# A Basic Helix and a Basic Tail: Recognition at the Surface of Endonuclease III

## The target surface

The surface covered by the binder is formed by the two ends of one protein chain. The target is Endonuclease III from Lentisphaerota, a member of a well-known family of DNA-repair enzymes, and the sequence used may be one domain of it. Near its start, a helix offers a mixed face of arginine, lysine, tyrosine and small greasy side chains. Beside it lies the end of the chain, a short helical stretch that runs into a loop rich in arginine and lysine. The site is therefore strongly basic, with nonpolar patches between the charges.

Target sequence: MKVLERRKDYICVEIYRTLFSIYGKVKCPLFYRTPFQLLISVILSAQCTDERVNKTVSGLFAKYPDSMALSEADVNEIEKIIKPIGLYKIKAKNIINAAKKLNEEFGGEIPETIEKLTELPGVGRKTANVIISHLFDGYGFAVDTHVNRVLNRIGIVNTHNPYKIEMLIMKLMSHESLGNFSLLLIMHGRNTCLARTPKCPDCAINNLCRKRL

The binder is a 65-residue minibinder with three helices, of which the first and third provide nearly all the starting contacts.

Starting binder sequence: SDEEEFKEFLKEWMENQKENGKKNPELDKLYKEMAKEIKKAKDADDAFLIFKKYSRKFQEVLRRQ

Backbone model:
Amino acid sequence: MKVLERRKDYICVEIYRTLFSIYGKVKCPLFYRTPFQLLISVILSAQCTDERVNKTVSGLFAKYPDSMALSEADVNEIEKIIKPIGLYKIKAKNIINAAKKLNEEFGGEIPETIEKLTELPGVGRKTANVIISHLFDGYGFAVDTHVNRVLNRIGIVNTHNPYKIEMLIMKLMSHESLGNFSLLLIMHGRNTCLARTPKCPDCAINNLCRKRL
Amino acid sequence: SDEEEFKEFLKEWMENQKENGKKNPELDKLYKEMAKEIKKAKDADDAFLIFKKYSRKFQEVLRRQ
Repeated sequence: MKVLERRKDYICVEIYRTLFSIYGKVKCPLFYRTPFQLLISVILSAQCTDERVNKTVSGLFAKYPDSMALSEADVNEIEKIIKPIGLYKIKAKNIINAAKKLNEEFGGEIPETIEKLTELPGVGRKTANVIISHLFDGYGFAVDTHVNRVLNRIGIVNTHNPYKIEMLIMKLMSHESLGNFSLLLIMHGRNTCLARTPKCPDCAINNLCRKRL
Repeated sequence: SDEEEFKEFLKEWMENQKENGKKNPELDKLYKEMAKEIKKAKDADDAFLIFKKYSRKFQEVLRRQ
């Protein structure tokens, strides 16, 4: 294996170890009791705060606790319930249709692969990786704006394309670590490697970072 | 090439540790020790092992601050 790739492997593992010592296994901030409820919460969370989603979904899941119930829902009733969430009209259609497709094509069970998850309405690659990271240990490396910023600043990647970043990191990290790694990088981006004023003097991974600010 | 890119990385990394040493005597001592070992490195593989050794030592000191 080439020295450059061994360097990138080493740095990724050390970043993971260091951030894990701070944050541990990152808990899902979204409310859910079942894998189906997680799927719906993640779809609703697009361009919306976790707090707003959590406030909304308790009422939603009280009336529509599973895919059978939601698949038969009146879209106008769903819109009414989720109205506080941004883009609620398209999200209402998407979660109803995702529930239908889940029942019709996946036996009511959440599929475990990105390919199958992205067949569901409202589920893109980022959403699929989030779901996998919380439900199916290992495969999901979600690339949001925090992950993108942090990895480019460290210098492990030199691209802002989320798919290219995902592919590069999947080569460097074990499947078991990928999901939590993305979540650790998000926490780091929120708390330390800030968009406007990164806290580099206080950064636990300072000596591993090329500081491509 | 791979070796050229690694040498450029190593140069940058060493400069960063040198700057950190200006404000912390323990980091300065580690930098000087690391710099001596890097001068003796036979090839990129040897330099990489030295990098791993000292990156952990720097990490330990930085964590305690």

On the target, the first helix contributes Val3, Leu4, Arg6, Arg7, Lys8, Tyr10 and Ile11, with Lys2 in the loop just before it. The end of the chain contributes Asn207 and Leu208, followed by the loop residues Cys209, Arg210, Lys211 and Arg212.

Structures and outcomes alike are computed, not measured: each effect reported here rests on how a structure prediction model scored the interface. Whether any of these designs binds in reality is unknown. Each round was compared with the baseline, meaning the best design up to that point.

## Along the binder's first helix

The first round made the replacement F6R in helix 1. The modelled interface deteriorated severely, and the starting design remained the baseline. Phe6 had rested against the target's Val3 and Arg7. With arginine there, the prediction no longer settled on a confident arrangement, so no new contacts can be read. A likely reason is that a positive charge is poorly placed beside a target surface that is already basic.

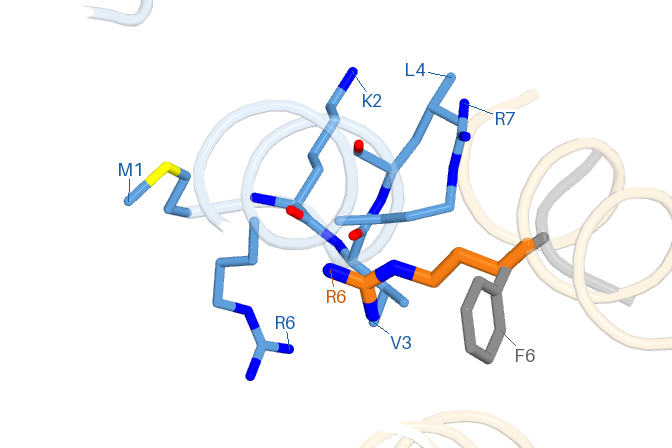
Close-up of F6R, the variant laid onto the earlier design's pose, with the old side chain in gray, the new one in orange and target residues including Val3, Arg6 and Arg7 in blue. Only one of the repeated predictions is pictured each time, with dashes for its possible hydrogen bonds; a bond that most other predictions lack is treated as absent in the text.

Next came a pair of replacements, E5N in helix 1 and S55T in helix 3. The calculation saw essentially no difference, and the baseline stayed as it was. Asn5 kept the contact with the target's Leu4 that Glu5 had made. Ser55 had used its side chain to hydrogen-bond to Tyr10; Thr55 lost that bond but still touched Tyr10, and its backbone kept a hydrogen bond to Asn207. Phe51 also gained a contact with Arg7. The near-neutral result probably reflects how much of the original contact survived, though the pair does not show what either replacement does alone.

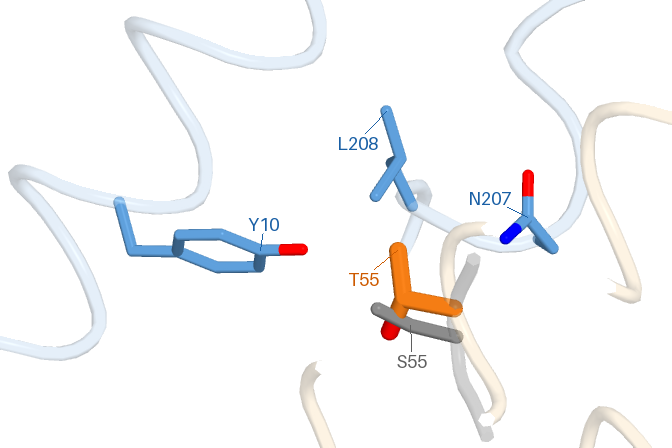
Close-up of S55T with the target's Tyr10, Asn207 and Leu208.

The replacement D2W, at the start of helix 1, was strongly disfavored by the calculation and was not carried forward. Asp2 had lain against the target's Lys2 and Leu4. The tryptophan variant gave no reliable placement to compare. The simplest inference is that the site lost a negative charge that suited its basic surroundings.

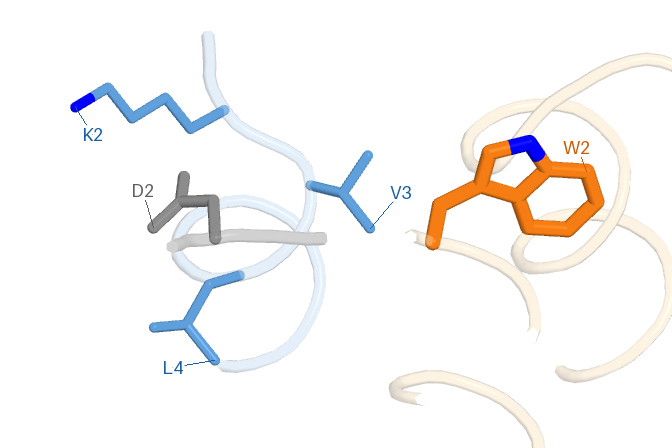
Close-up of D2W, the variant laid onto the earlier design's pose, with the target's Lys2, Val3 and Leu4.

The following round tested E12Q, further along the same helix. Again the modelled interface became far worse, and the baseline was unchanged. Glu12 had formed salt bridges with both Arg210 and Arg212 in the target's tail. Glutamine is close to glutamate in size but carries no charge, so the loss of those ionic contacts is the probable cause. The binding pose itself became uncertain in the prediction.

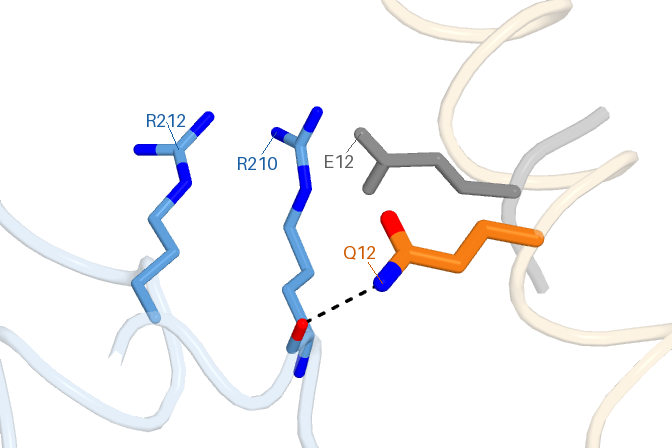
Close-up of E12Q with the target's Arg210 and Arg212.

With F9W, one aromatic residue in helix 1 gave way to a larger one. The modelled interface improved, and the tryptophan design became the new baseline. Yet Phe9 and Trp9 touched the same target residues: Arg7, Ile11 and Arg210. The contacts therefore do not explain the gain, although the greater surface of tryptophan may have helped.

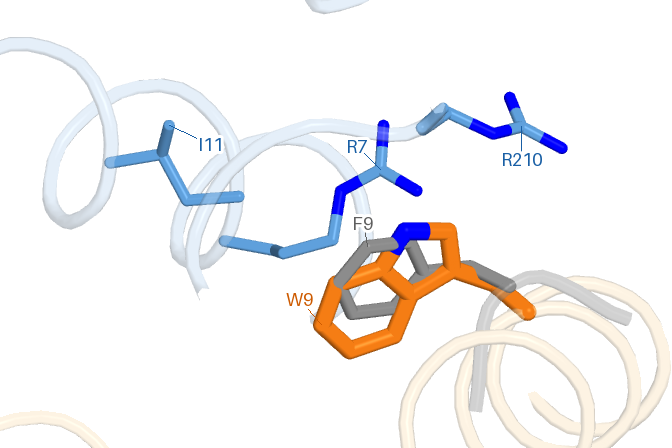
Close-up of F9W with the target's Arg7, Ile11 and Arg210.

## The aromatic face of the third helix

Two replacements were then made together, E5I in helix 1 and F48G in helix 3. The combination was strongly disfavored by the calculation, so the Trp9 design remained the baseline. Glu5 had touched Leu4, while Phe48 had made a broad contact with Val3, Arg6, Arg7 and Tyr10. Neither new residue could be placed with confidence. Glycine has no side chain with which to replace the phenylalanine's contacts, which may account for much of the damage, but the contribution of E5I cannot be separated.

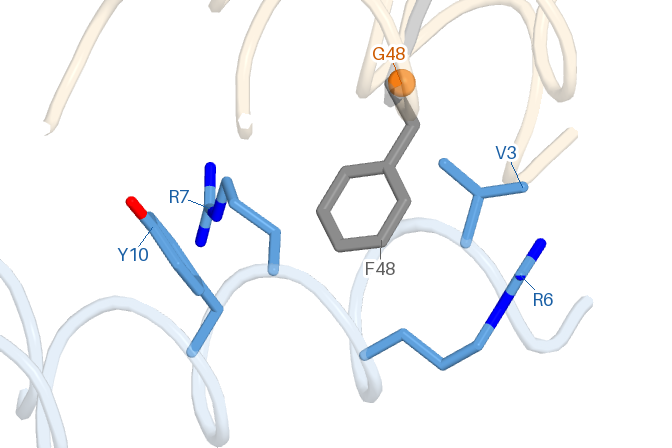
Close-up of F48G, the variant laid onto the earlier design's pose, with the target's Val3, Arg6, Arg7 and Tyr10.

One turn further along helix 3, the replacement was F51R. The predicted interface suffered a large loss, and the baseline did not change. Phe51 had sat against the target's Tyr10 and Ile11, an aromatic and a greasy neighbor. Arginine supplies a charge where an aromatic ring had been, which is a plausible reason for the failure to find a dependable pose.

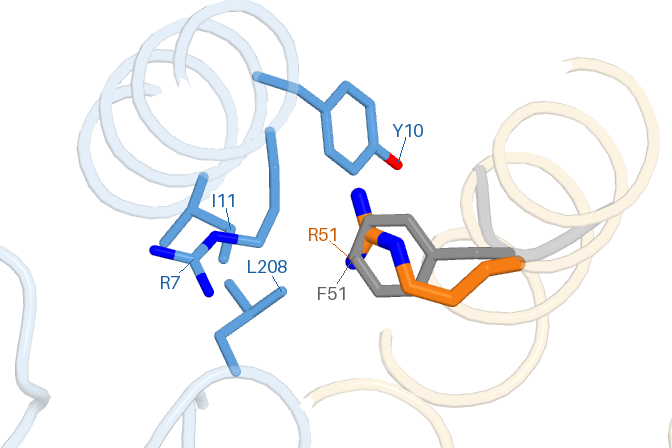
Close-up of F51R, the variant laid onto the earlier design's pose, with the target's Arg7, Tyr10, Ile11 and Leu208.

K52Y altered the neighboring position. The modelled interface deteriorated, though less drastically than in the previous round, and the replacement was dropped. Lys52 had touched Tyr10 and had also hydrogen-bonded to it through its backbone. Tyr52 kept the touch but not the backbone bond. Nearby, Arg56 gained a contact with Tyr10 while Phe48 lost its own. The bulkier ring may have disturbed the packing around Tyr10.

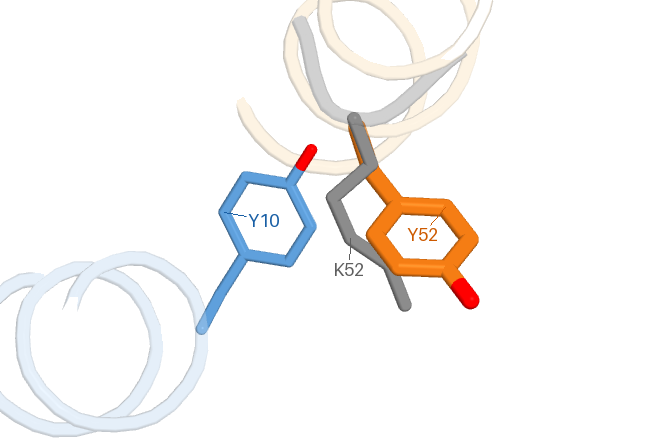
Close-up of K52Y with the target's Tyr10.

The next round combined F6L in helix 1 with L62D near the end of helix 3. The outcome was a severe deterioration, leaving the baseline in place. In that baseline, Phe6 touched Val3 and Leu62 touched Asn207. No confident placement emerged for either new side chain. Leucine lacks the aromatic ring of phenylalanine, and aspartate replaces a greasy residue with a charged one; either change could have contributed, and this round cannot tell them apart.

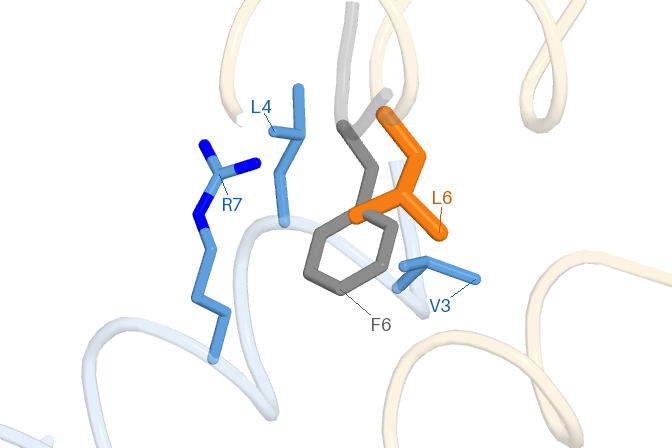
Close-up of F6L with the target's Val3, Leu4 and Arg7.

## Between the helix start and the tyrosine

D2Y and W9Q, both in helix 1, were introduced together. The calculation disfavored the pair, and neither was kept. In the baseline, the side chain of Asp2 hydrogen-bonded to the backbone of Val3 and Leu4 and also touched Leu4; Tyr2 touched only Lys2. Trp9 had covered Arg7, Ile11 and Arg210, whereas Gln9 hydrogen-bonded to Arg7 and touched Arg210. The loss of the acid at position 2 may have contributed, but the effect of W9Q is not isolated.

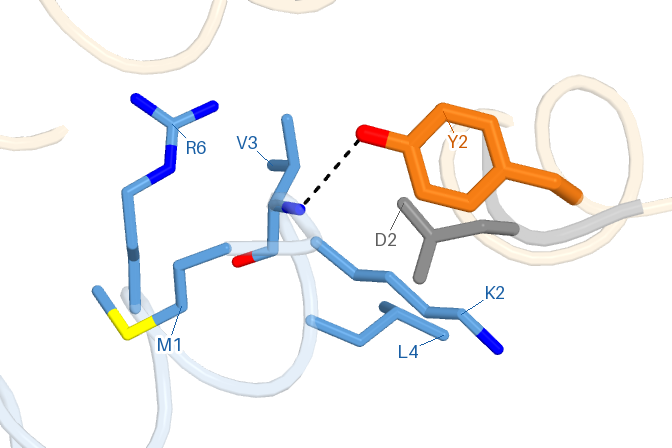
Close-up of D2Y with target residues including Lys2, Val3 and Leu4.

F51L returned to the middle of helix 3 with a nonpolar substitute. The modelled interface again became far worse, and the baseline held. Phe51 had touched Tyr10 and Ile11, and no trustworthy pose replaced that arrangement. Because leucine is also greasy, polarity cannot be the whole story here; the lost aromatic ring is the more likely reason.

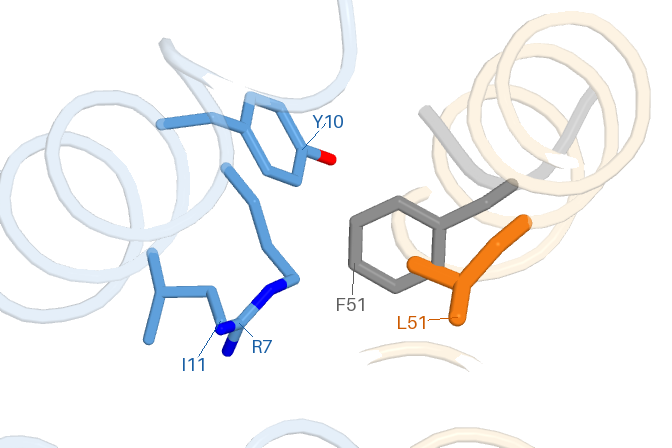
Close-up of F51L with the target's Arg7, Tyr10 and Ile11.

The replacement S55G removed a small polar side chain from helix 3. It was disfavored by the calculation, and serine stayed in the baseline. Ser55 had both touched and hydrogen-bonded to Tyr10, and glycine did neither. The backbone hydrogen bond from position 55 to Asn207 survived. Losing all contact with Tyr10 probably explains the decline, since the earlier threonine, which still touched that residue, had formed part of a nearly neutral pair.

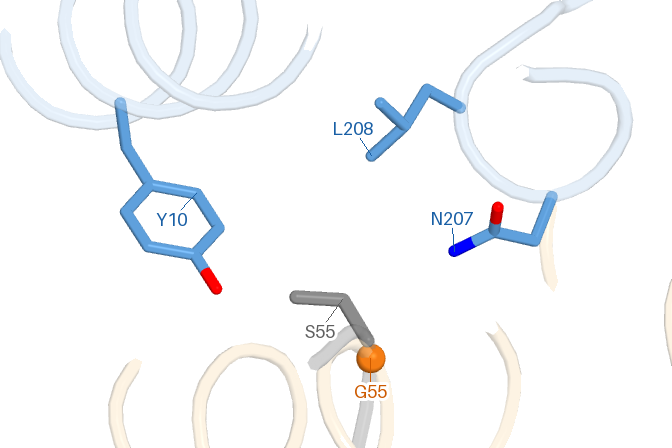
Close-up of S55G with the target's Tyr10, Asn207 and Leu208.

D2M placed a greasy, uncharged side chain at the start of helix 1. The modelled interface deteriorated greatly, so Asp2 was retained. Its side chain had hydrogen-bonded to the backbone of Val3 and Leu4, and the methionine variant offered no confident alternative. Methionine has neither the charge nor the hydrogen-bonding ability of aspartate, a reason consistent with the other replacements tried here.

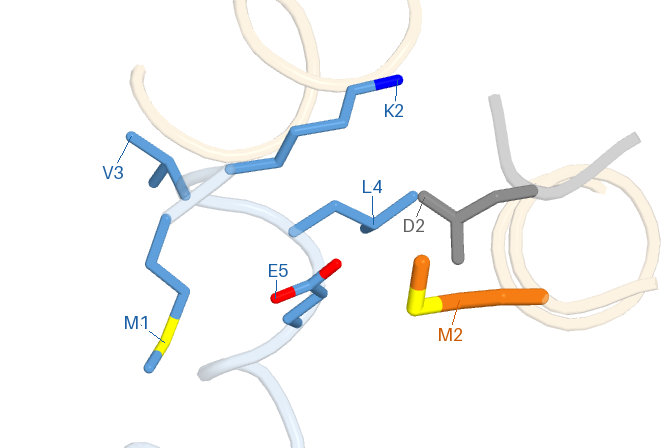
Close-up of D2M with target residues including Lys2, Val3 and Leu4.

A44G and F51Q were then tried together in helix 3. Their combined effect was a large deterioration, and the baseline was unaltered. Ala44 had made only marginal contact with Val3, while Phe51 had rested on Tyr10 and Ile11. The prediction again lost its confident pose. Loss of the aromatic ring at position 51 may be the main problem, as the two single replacements there suggest, but this round alone does not prove it.

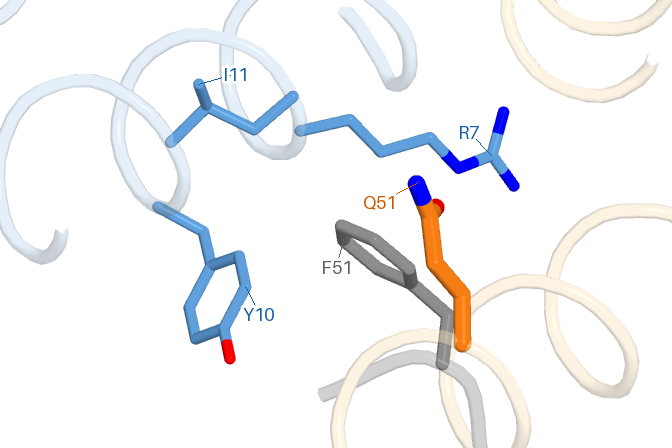
Close-up of F51Q with the target's Arg7, Tyr10 and Ile11.

## The arginine edge and the second helix

W9E exchanged the large aromatic side chain in helix 1 for an acidic one. The modelled interface improved, and this design became the baseline. Trp9 had covered Arg7, Ile11 and Arg210. Glu9 gave up the contact with Ile11 but formed salt bridges with Arg7 and Arg210, and it also touched Leu4. Phe51 gained a contact with Arg7. A negative charge within reach of two arginines is the likely source of the benefit.

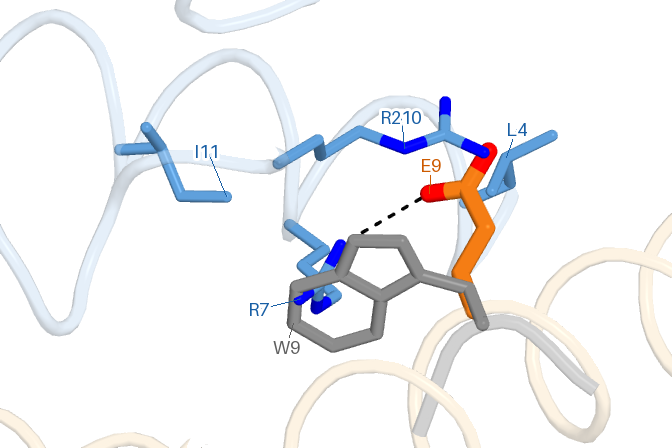
Close-up of W9E with the target's Leu4, Arg7, Ile11 and Arg210.

The next round paired L27W in helix 2 with Q59G in helix 3. The calculation favored the combination, and both replacements entered the baseline. Leu27 had made no lasting contact with the target, whereas Trp27 lay against Asn207. Gln59 had hydrogen-bonded to Thr18; Gly59 gave that up and came only marginally near Asn207. Elsewhere, Glu12 gained a contact with Arg210, and the side chain of Asn16 gained a hydrogen bond to the backbone of Cys209 as well as contact with Lys211. Against this, Gln17 lost its contacts with Asn207, and Lys52 lost its backbone hydrogen bond to Tyr10. The new tryptophan surface may have helped, but the gain belongs to the pair.

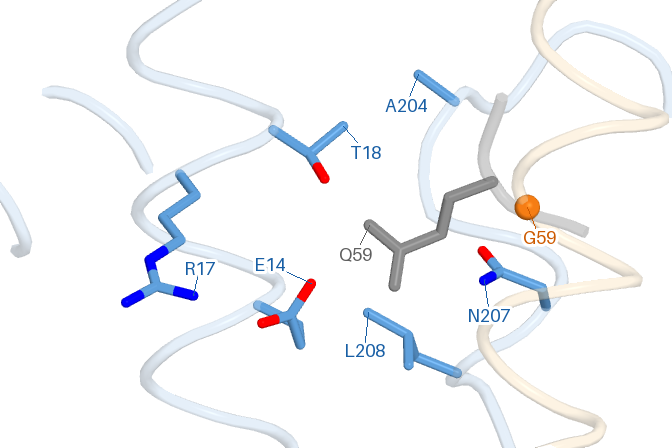
Close-up of Q59G with target residues including Thr18, Asn207 and Leu208.

E9L then put a greasy side chain at position 9. The score barely moved, and Glu9 remained in the baseline. Leu9 gave up the salt bridges with Arg7 and Arg210 but touched Ile11 and Arg210. Around it, Glu5 formed a salt bridge with Lys8 and Asp45 formed one with Arg7, while Phe6 lost its contact with Val3 and Asp2 lost its hydrogen bond to the backbone of Val3. New ionic contacts from the other acids may have offset the missing charge.

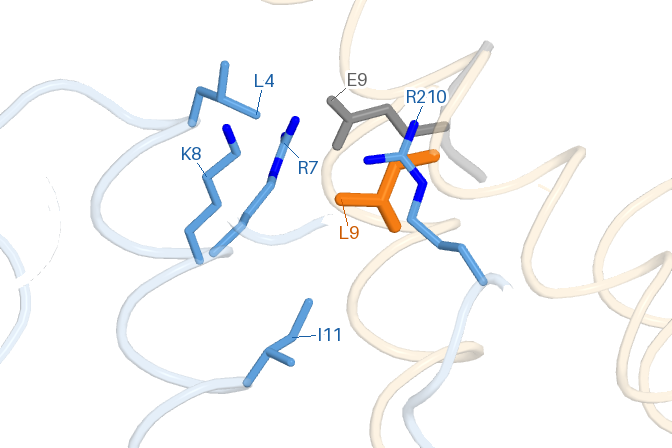
Close-up of E9L with the target's Leu4, Arg7, Lys8, Ile11 and Arg210.

## The completed interface

The overall best was the design carrying glutamate at position 9, tryptophan at 27 and glycine at 59. Its modelled interface was far better than that of the starting design.

Final binder sequence: SDEEEFKEELKEWMENQKENGKKNPEWDKLYKEMAKEIKKAKDADDAFLIFKKYSRKFGEVLRRQ

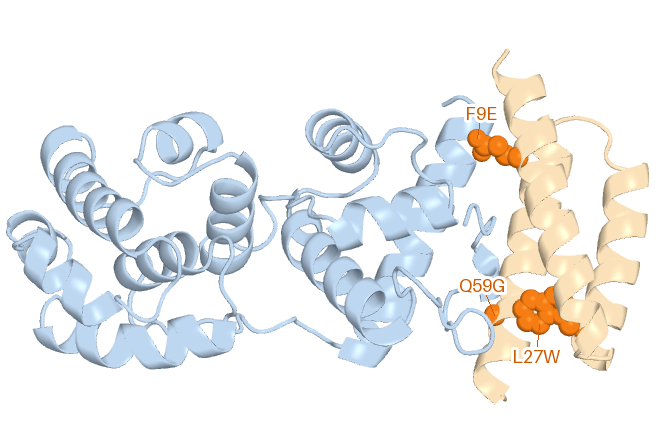
The whole final complex, with the target in pale blue, the binder in pale orange and the side chains that differ from the start as orange spheres.

## What this target wants from a binder

The predictions favor a binder that answers the target's basic residues with acids and its tyrosine-bearing helix with aromatic rings. At position 12, glutamate meets Arg210 and Arg212, and removing only its charge was severely disfavored. Position 2 favors aspartate near Lys2, Val3 and Leu4: tryptophan and methionine each failed badly alone, and tyrosine declined as part of a pair.

Position 51 calls for phenylalanine against Tyr10 and Ile11. Arginine and leucine were both strongly disfavored there, and glutamine fared no better in combination, so greasiness alone does not seem to be enough. Phenylalanine also appears to suit position 6, where arginine failed alone; the evidence against leucine is shared with L62D. Phe48 makes broad contact with the same helix, but its loss was tested only together with E5I.

Position 9 is more adaptable. Tryptophan was predicted to be better than phenylalanine, and glutamate better than tryptophan, while leucine roughly matched glutamate once the later changes were present. Position 55 favors a small side chain that can reach Tyr10, with serine preferred over glycine. At position 52, lysine was preferred over tyrosine. Tryptophan at 27 and glycine at 59 are favored as a pair, with their separate contributions unresolved.

The main things to avoid are a positive charge at positions 6 or 51, the loss of the acids at 2 and 12, and the removal of the aromatic ring at 51. A greasy or bulky substitute is not a safe default on this surface: what matters is whether it suits the particular target residues it faces.